The target is peptide deformylase from Bacteroidia.

Target sequence: MKMPIVIYGSSILRKKTFELDAGDDFVQMAENMKETLKNADGIGLAGPQVDLQKSLFVVDTTPLEGGGIEPIEKVFLNPVILNHDDNTTWYSEGCLSIPGIFEEVNRPEKIEVRYRDLNFDWKGETLTGLEARIFQHEYDHLQGILFVDRLNALRRKLIRGKLKQITKHK

Starting binder sequence: QEIEVFSDSEVAVLAAQFRPAIDALWELSKEKGPKLKVEFTDAEVDNAAKGLSGDERKRFHKLVAYLVSDPEPAEDLQ

Structure prediction before any mutation:
């Protein structure tokens, strides 16, 4: 079922999420979120963005499909970032909850993570590149952090008017 | 030194007017690192302002001083 996407200014985007347990219907949550993400042509979507205060997000890079690049379709339940390396990159990020704003954000290029899959089994992975970028962006949502929070003063003041307009039209 | 305050609409107009100079400062700020607080010397601002008239350059310096002044919280961070 397609779910409404929560827009910047809504309080749920600033709350920390609750962990899922085995009794939660996380399969249905993930299915609804994957449908919502696909219909929005996005590449990542976190629980708070669909009014779910639960620790999960979905990734679908199919919209970025190009020659030689394998698309990523994954669900991350109760994700945790364990470690990162010192190398960072700048990458232009956007957010379905902050329409029309794209800004470069500095983040670690490589991270070590744990998460539960749809069988509710723990997985451990080292992520790099685009997958690591998306994971960190969506993981922030679970902590009430938005990518615009990571911008320096120069960029924040340059976009402040646009952010206020988004809040007015929600 | 006093910092001139600009409205959001003034920032939008001036940022569009001075887009190449703003972009040059943005690239420089990335070289300085990912910190939320950024500072530029007058020489750095002048270099980014190449091609601006004397009056435009003066206006640009005032805008930059405003933009890099203490961060204001995002509306939803209050």
């Amino acid at each position: 079922m397609k779910m409404p996407i929560v827009i910047y200014g809504s309080s749920i985007l600033r709350k920390k999420t609750f962990e899922l347990d085995a009794g939660d219907d996380f399969v249905q949550m993930a299915e609804n979120m994957k449908e919502t993400l696909k219909n929005a042509d996005g590449i990542g979507l976190a629980g708070p963005q669909v009014d779910l205060q639960k620790s999960l997000f979905v990734v679908d890079t199919t919209p970025l499909e190009g020659g030689g690049i394998e698309p990523i379709e994954k669900v991350f339940l109760n994700p945790v970032i364990l470690n990162h390396d010192d190398n960072t990159t700048w990458y232009s990020e956007g957010c379905l909850s902050i329409p029309g704003i794209f800004e470069e954000v500095n983040r670690p290029e490589k991270i070590e993570v744990r998460y539960r899959d749809l069988n509710f089994d723990w997985k451990g992975e080292t992520l790099t590149g685009l997958e690591a970028r998306i994971f960190q962006h969506e993981y922030d949502h679970l902590q009430g952090i938005l990518f615009v929070d990571r911008l320096n003063a120069l960029r924040r003041k340059l976009i402040r008017g646009k952010l206020k307009q988004i809040t007015k039209h929600k | 030194q006093e910092i001139e305050v600009f409205s959001d609409s003034e920032v939008a107009v001036l940022a569009a007017q001075f887009r190449p100079a703003i972009d040059a400062l943005w690239e420089l700020s990335k070289e300085k690192g990912p910190k939320l607080k950024v500072e530029f010397t007058d020489a750095e601002v002048d270099n980014a302002a190449k091609g601006l008239s004397g009056d435009e350059r003066k206006r640009f310096h005032k805008l930059v001083a405003y933009l890099v002044s203490d961060p204001e919280p995002a509306e939803d961070l209050q």

All structures here are models, and the effects on binding are estimates that no experiment has tested.

The first mutant, K37N, changed a binder loop lysine that had no steady contact with the target. The variant was predicted to keep the affinity of the starting design, which remained the working design. The asparagine found no partner either, and a new contact between binder D8 and target R160 brought no evident benefit.

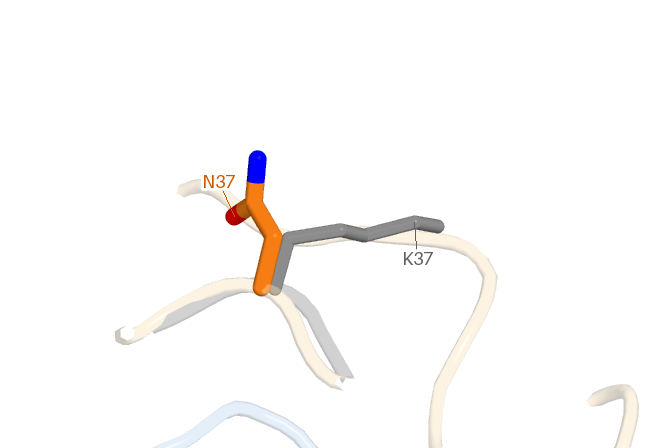
K37N, with no target residue near enough to draw; close-ups show old side chains in gray, new ones in orange and target residues in blue. These views use one predicted model apiece and draw its polar contacts as dashes; only those that persist from model to model count as bonds in the text.

L67Q/E72Q altered binder L67, which lay in helix 3 against target L154, K157 and L158, and loop residue E72, which touched target K157 and formed a salt bridge with R160. The variant was classed as strongly affinity-lowering in the prediction. It could not be placed reliably on the target. A polar amide probably suited the leucine patch poorly, but the loss of the glutamate's charge may also have mattered.

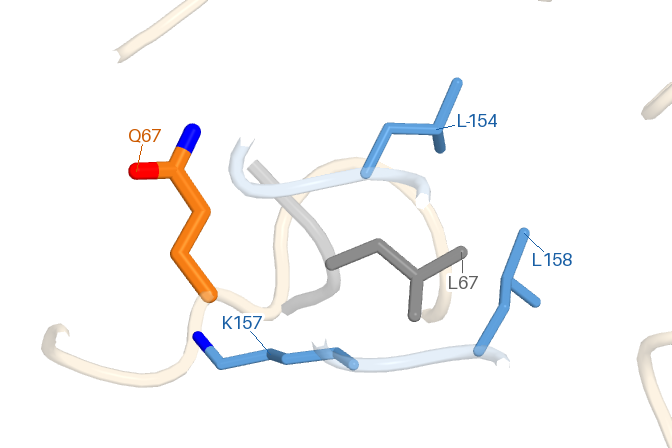
L67Q laid onto the earlier design's pose, beside target L154, K157 and L158.

K30H/S69K replaced binder K30, a helix 1 lysine resting on target W90 and paired with E104, and loop residue S69, hydrogen-bonded to target K157. The computed effect on binding was severely detrimental. No dependable binding mode emerged. Histidine is shorter than lysine and mostly neutral, while the new lysine would bring positive charge near target K157, so either edit could have been responsible.

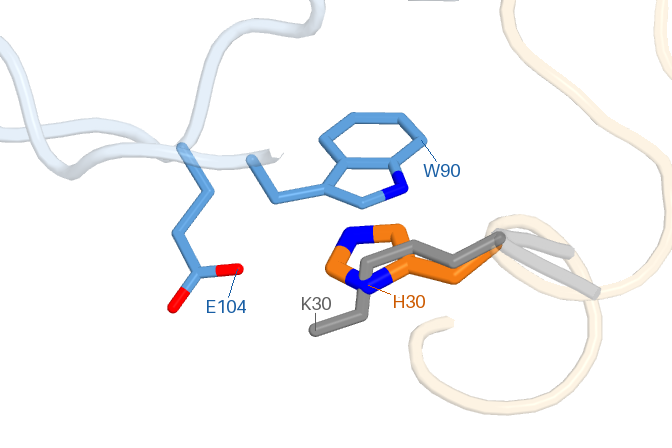
K30H with target W90 and E104.

L36I/D76V changed two binder loop residues. L36 leaned against target R150 and made a backbone-to-backbone hydrogen bond with A153, while D76 had no regular partner. Predicted binding stayed put, and the edits were not kept. I36 held the backbone bond but lost the R150 contact, V76 engaged nothing, and binder D8 gained contact with target R160. The leucine's packing therefore seemed dispensable.

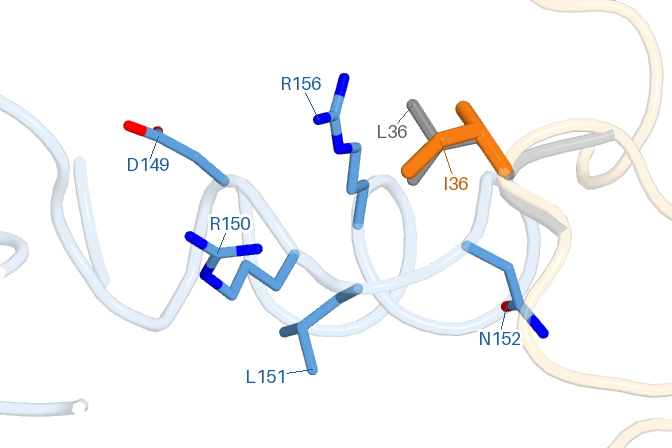
L36I among target D149, R150, L151, N152 and R156.

G51H/P71V replaced two binder loop residues, neither in steady contact with the target. The variant was expected to gain affinity and became the working design. H51 made no contact, but V71 formed a backbone hydrogen bond to target K157, while binder Y66 lost its hydrogen bond to R160. Removing proline frees a backbone amide and loosens the chain, which may have let the loop settle against K157, although the two edits were not tested separately.

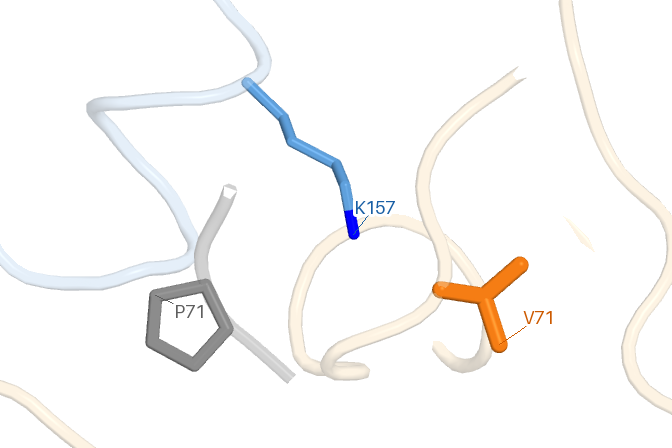
P71V near target K157, with the old binder laid onto the new pose.

V45T edited a valine in binder helix 2 that had no lasting contact with the target. The model marked it as affinity-preserving, and the working design was unchanged. Threonine, similar in shape but polar, likewise stayed out of the interface.

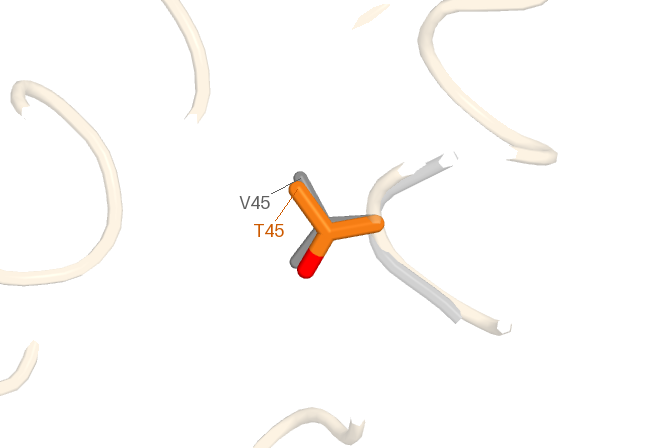
V45T, with no target residue close enough to show.

V68I enlarged a residue in binder helix 3 that only grazed target A153. Its predicted effect on binding was neutral, and it was not adopted. Isoleucine still just brushed A153, so the extra carbon apparently found little to cover. Contacts gained by binder W26 with target L154 and by binder K30 with target E104 did not shift the outcome.

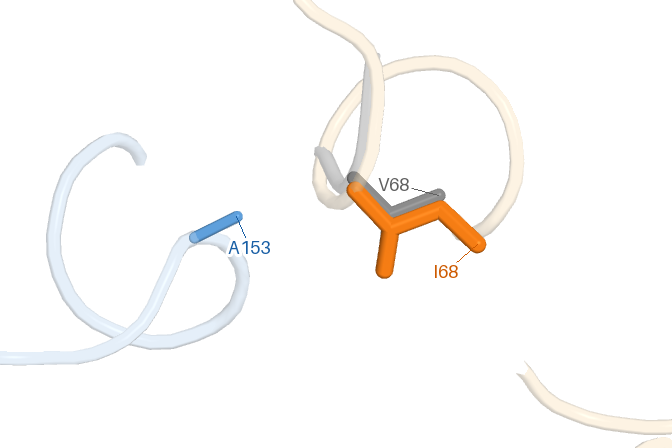
V68I beside target A153.

P34F/V68F put aromatic rings at binder P34, a loop residue lying against target N106, and at V68, on the fringe of target A153. Modeled binding went down sharply. The complex had no trustworthy arrangement. Phenylalanine may have been too bulky at either site, or the loop may have needed proline's rigidity.

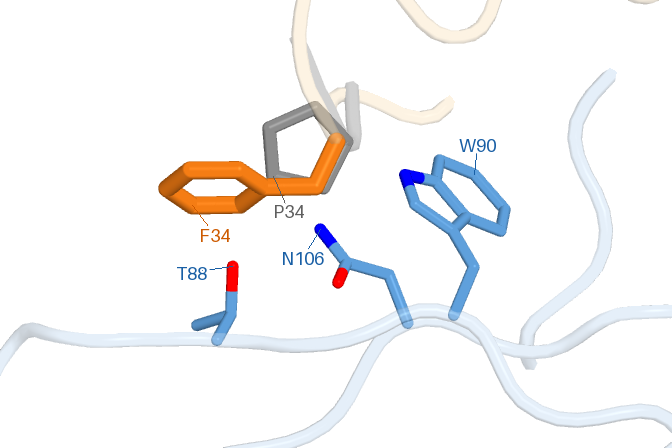
P34F with target T88, W90 and N106.

S29A/E31Q changed binder helix 1, where S29 hydrogen-bonded to target N152 and E31 had no steady partner. The variant was predicted to bind more tightly and was carried forward as the working design. Neither new residue held a target contact, and binder S69 lost its bond to K157. However, binder I22 now met target L158, and binder W26 met N152 and L154. Alanine favors helices and may have helped this one seat more closely, though the removal of the glutamate's charge could also have contributed.

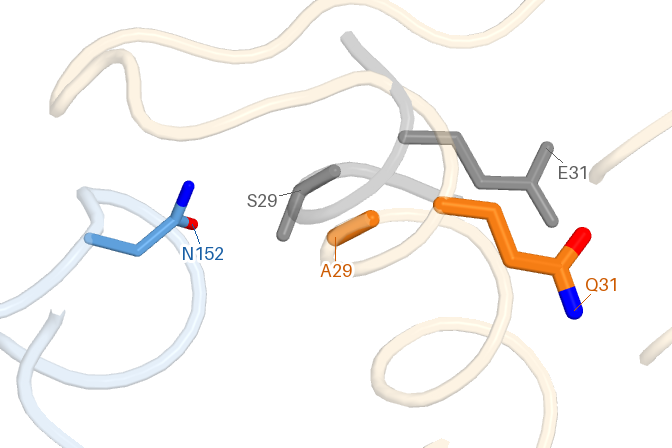
S29A/E31Q with target N152.

F40Y/L67Y altered two binder residues sharing a hydrophobic patch: loop residue F40 touched target L154, and L67 covered L154, K157 and L158. The prediction labeled the variant as greatly affinity-lowering. Its placement on the target was uncertain. Hydroxyl groups in a nonpolar spot, or a ring too large for position 67, were plausible causes.

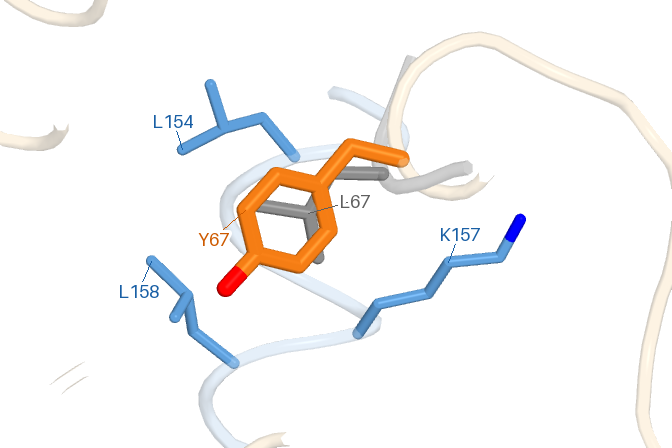
L67Y against target L154, K157 and L158.

F40L shrank the binder phenylalanine that rested on target L154. The computed effect on binding was detrimental. Leucine made only glancing contact with L154, and binder V71 lost its backbone bond to target K157. This single edit suggested that hydrophobicity alone was insufficient here and that the ring's reach mattered.

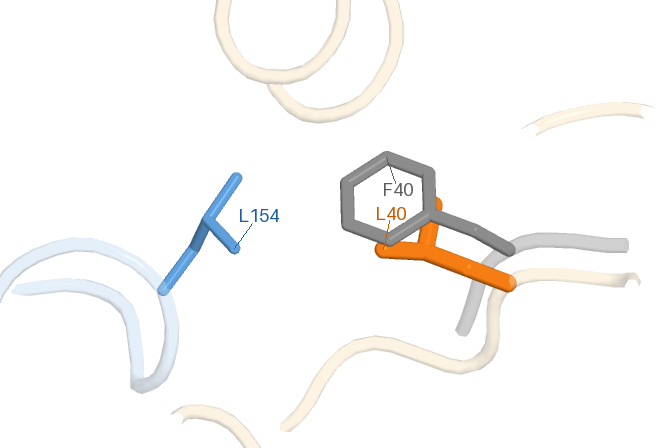
F40L beside target L154.

V11E/D76E changed binder V11, which sat in helix 1 against target L158, and the unengaged loop residue D76. Expected binding fell steeply. E11 still touched L158, and E76 found no partner. Binder S69 regained its bond to target K157, but binder D8, W26 and K35 lost contacts, the first with R160 and the others with N152. A carboxylate pressed against leucine was the likelier culprit, since charge is costly to bury and the edit at 76 was conservative.

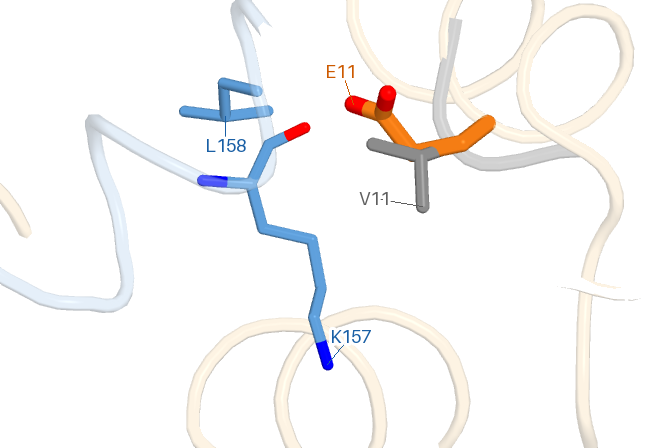
V11E with target K157 and L158.

L36E/K37D made two binder loop positions acidic. L36 had touched target R150 and bonded to the A153 backbone, while K37 by now skimmed N152 and A153. The variant was predicted to lose affinity. E36 kept the backbone bond and formed a salt bridge with target R156, and D37 only brushed A153. Binder P34 gained contact with target W90 and Y66 with R160, but binder W26 came away from L154 and V38 from N152. The new polar interactions apparently did not repay the lost packing.

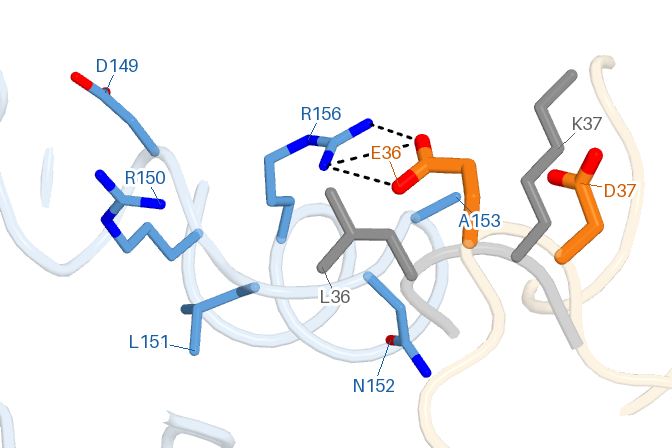
L36E/K37D among target D149, R150, L151, N152, A153 and R156.

K35H replaced a binder loop lysine whose backbone hydrogen-bonded to target N152. It was rated affinity-preserving in the model and was not retained. Histidine kept the same bond, as would be expected of a main-chain interaction.

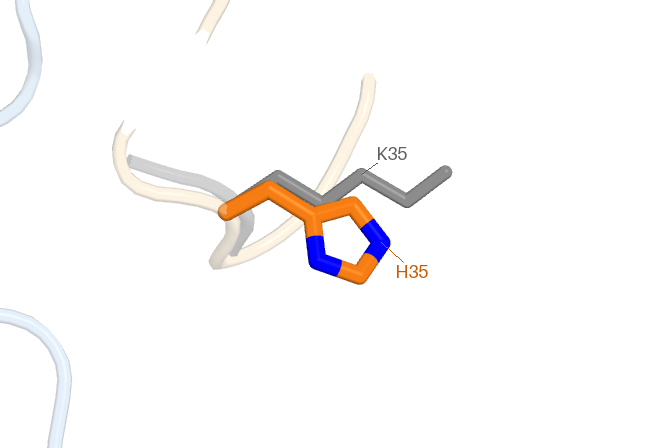
K35H, with no target residue within drawing range.

D8I/L67W edited binder D8, which lay in helix 1 against target R160 and G161 and formed salt bridges with R160 and K164, along with L67 on the target's leucine patch. The predicted effect on binding was heavily detrimental. The model could not settle on a binding mode. Isoleucine cannot form salt bridges, and tryptophan may have overfilled the leucine's place. Every replacement of L67 had fared badly, but always alongside another edit, so its importance remained an inference.

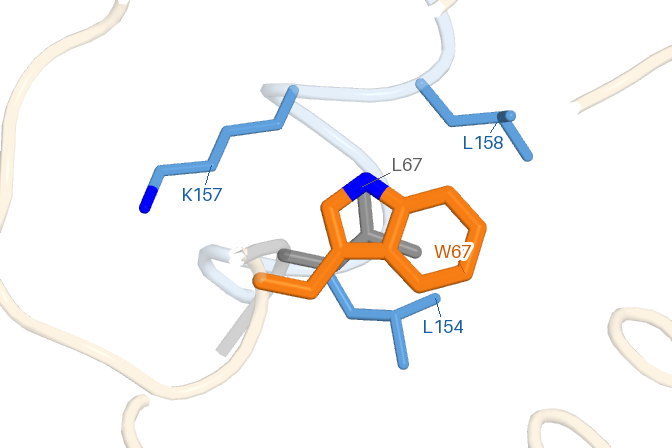
L67W against target L154, K157 and L158.

Y66W enlarged a tyrosine in binder helix 3 that lay along target K157 and bonded to it through the backbone. Computed binding dropped a long way. Tryptophan kept both interactions, and binder S69 regained its bond to K157, yet binder I22 lost target L158 and W26 lost N152 and L154. The larger ring may have shifted the binder enough to loosen helix 1.

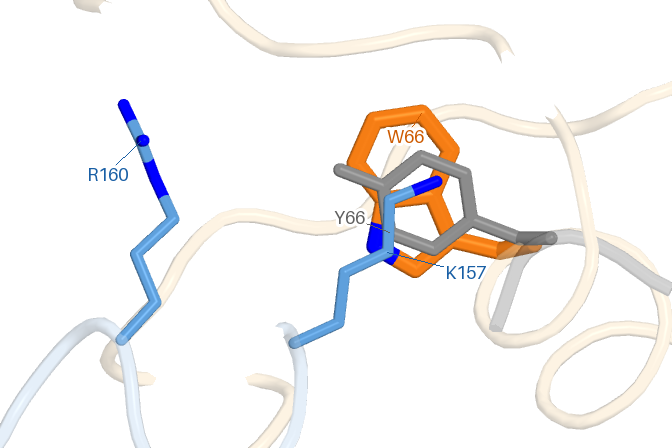
Y66W with target K157 and R160.

K35E reversed the charge of the binder loop residue whose backbone bonded to target N152. The variant was expected to gain affinity and became the working design. E35 made the same bond and nothing new, so contacts did not explain the gain. Longer-range attraction to this basic stretch of the target was a possibility. Since the mostly uncharged histidine had made no difference, adding negative charge seemed to matter more than removing the lysine.

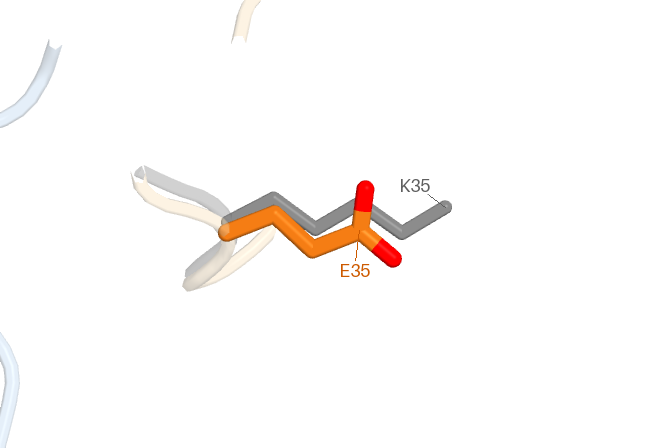
K35E, with no target residue near enough to appear.

E72R/P73Y changed the binder's C-terminal loop, where E72 now only grazed target R156 and P73 rested against R160. Predicted binding went down markedly. Neither new residue held a target contact, although binder L67 gained one with K157. Arginine may have been repelled by the basic surface, and losing proline may have unsettled the loop; their effects could not be separated.

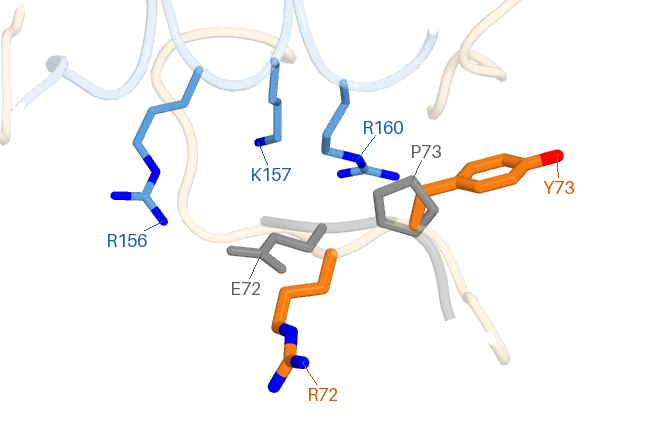
E72R/P73Y with target R156, K157 and R160.

The best design overall carried S29A/E31Q/K35E/G51H/P71V. It had a confidently modeled interface and was predicted to bind far better than the starting design.

Final binder sequence: QEIEVFSDSEVAVLAAQFRPAIDALWELAKQKGPELKVEFTDAEVDNAAKHLSGDERKRFHKLVAYLVSDVEPAEDLQ

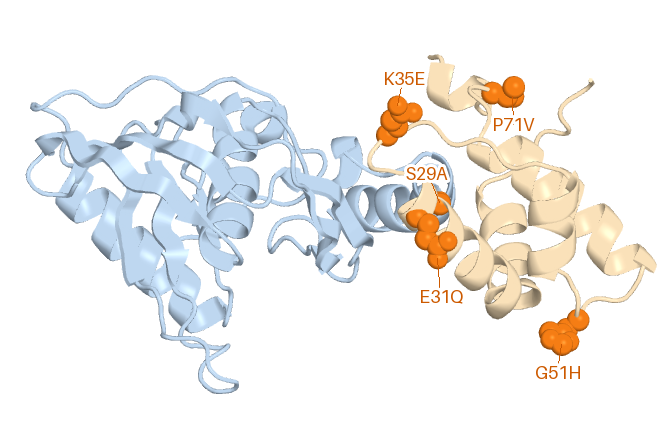
The final complex, with the target in pale blue, the binder in pale orange and side chains that differ from the start as orange spheres.

On this target, the predictions favored well-fitted hydrophobic cover for L154 and L158, supplied by binder V11, I22, W26, F40 and L67. W26 also reached target W90, N152 and R155 and hydrogen-bonded to E104. Size mattered in both directions: phenylalanine did better than leucine at 40, and tyrosine did much better than tryptophan at 66, beside target K157.

Around that core, the favored design matched the target's charges. Binder D8 paired with target R160 and K164, and binder K30 with target E104. Binder D76 also paired with R160 in the final model, although valine had been tolerated there earlier. Glutamate was preferred at 35. Backbone hydrogen bonds secured the edges, from binder 35 and 36 to target N152 and A153, and from binder 66, 69 and 71 to target K157. Alanine at 29 and valine at 71 each arrived in a favorable pair of edits, while mild changes at 37, 45 and 68 made little difference.

The predictions argued against shrinking F40 or enlarging Y66. Less certainly, because the edits came in pairs, they disfavored charge at 11, polar or bulky residues at 67, replacing D8, K30, P34 or P73, and adding positive charge at 69 or 72. Extra acid was not always helpful either, as the mutant that gained a salt bridge to target R156 lost packing elsewhere and was predicted to bind more weakly.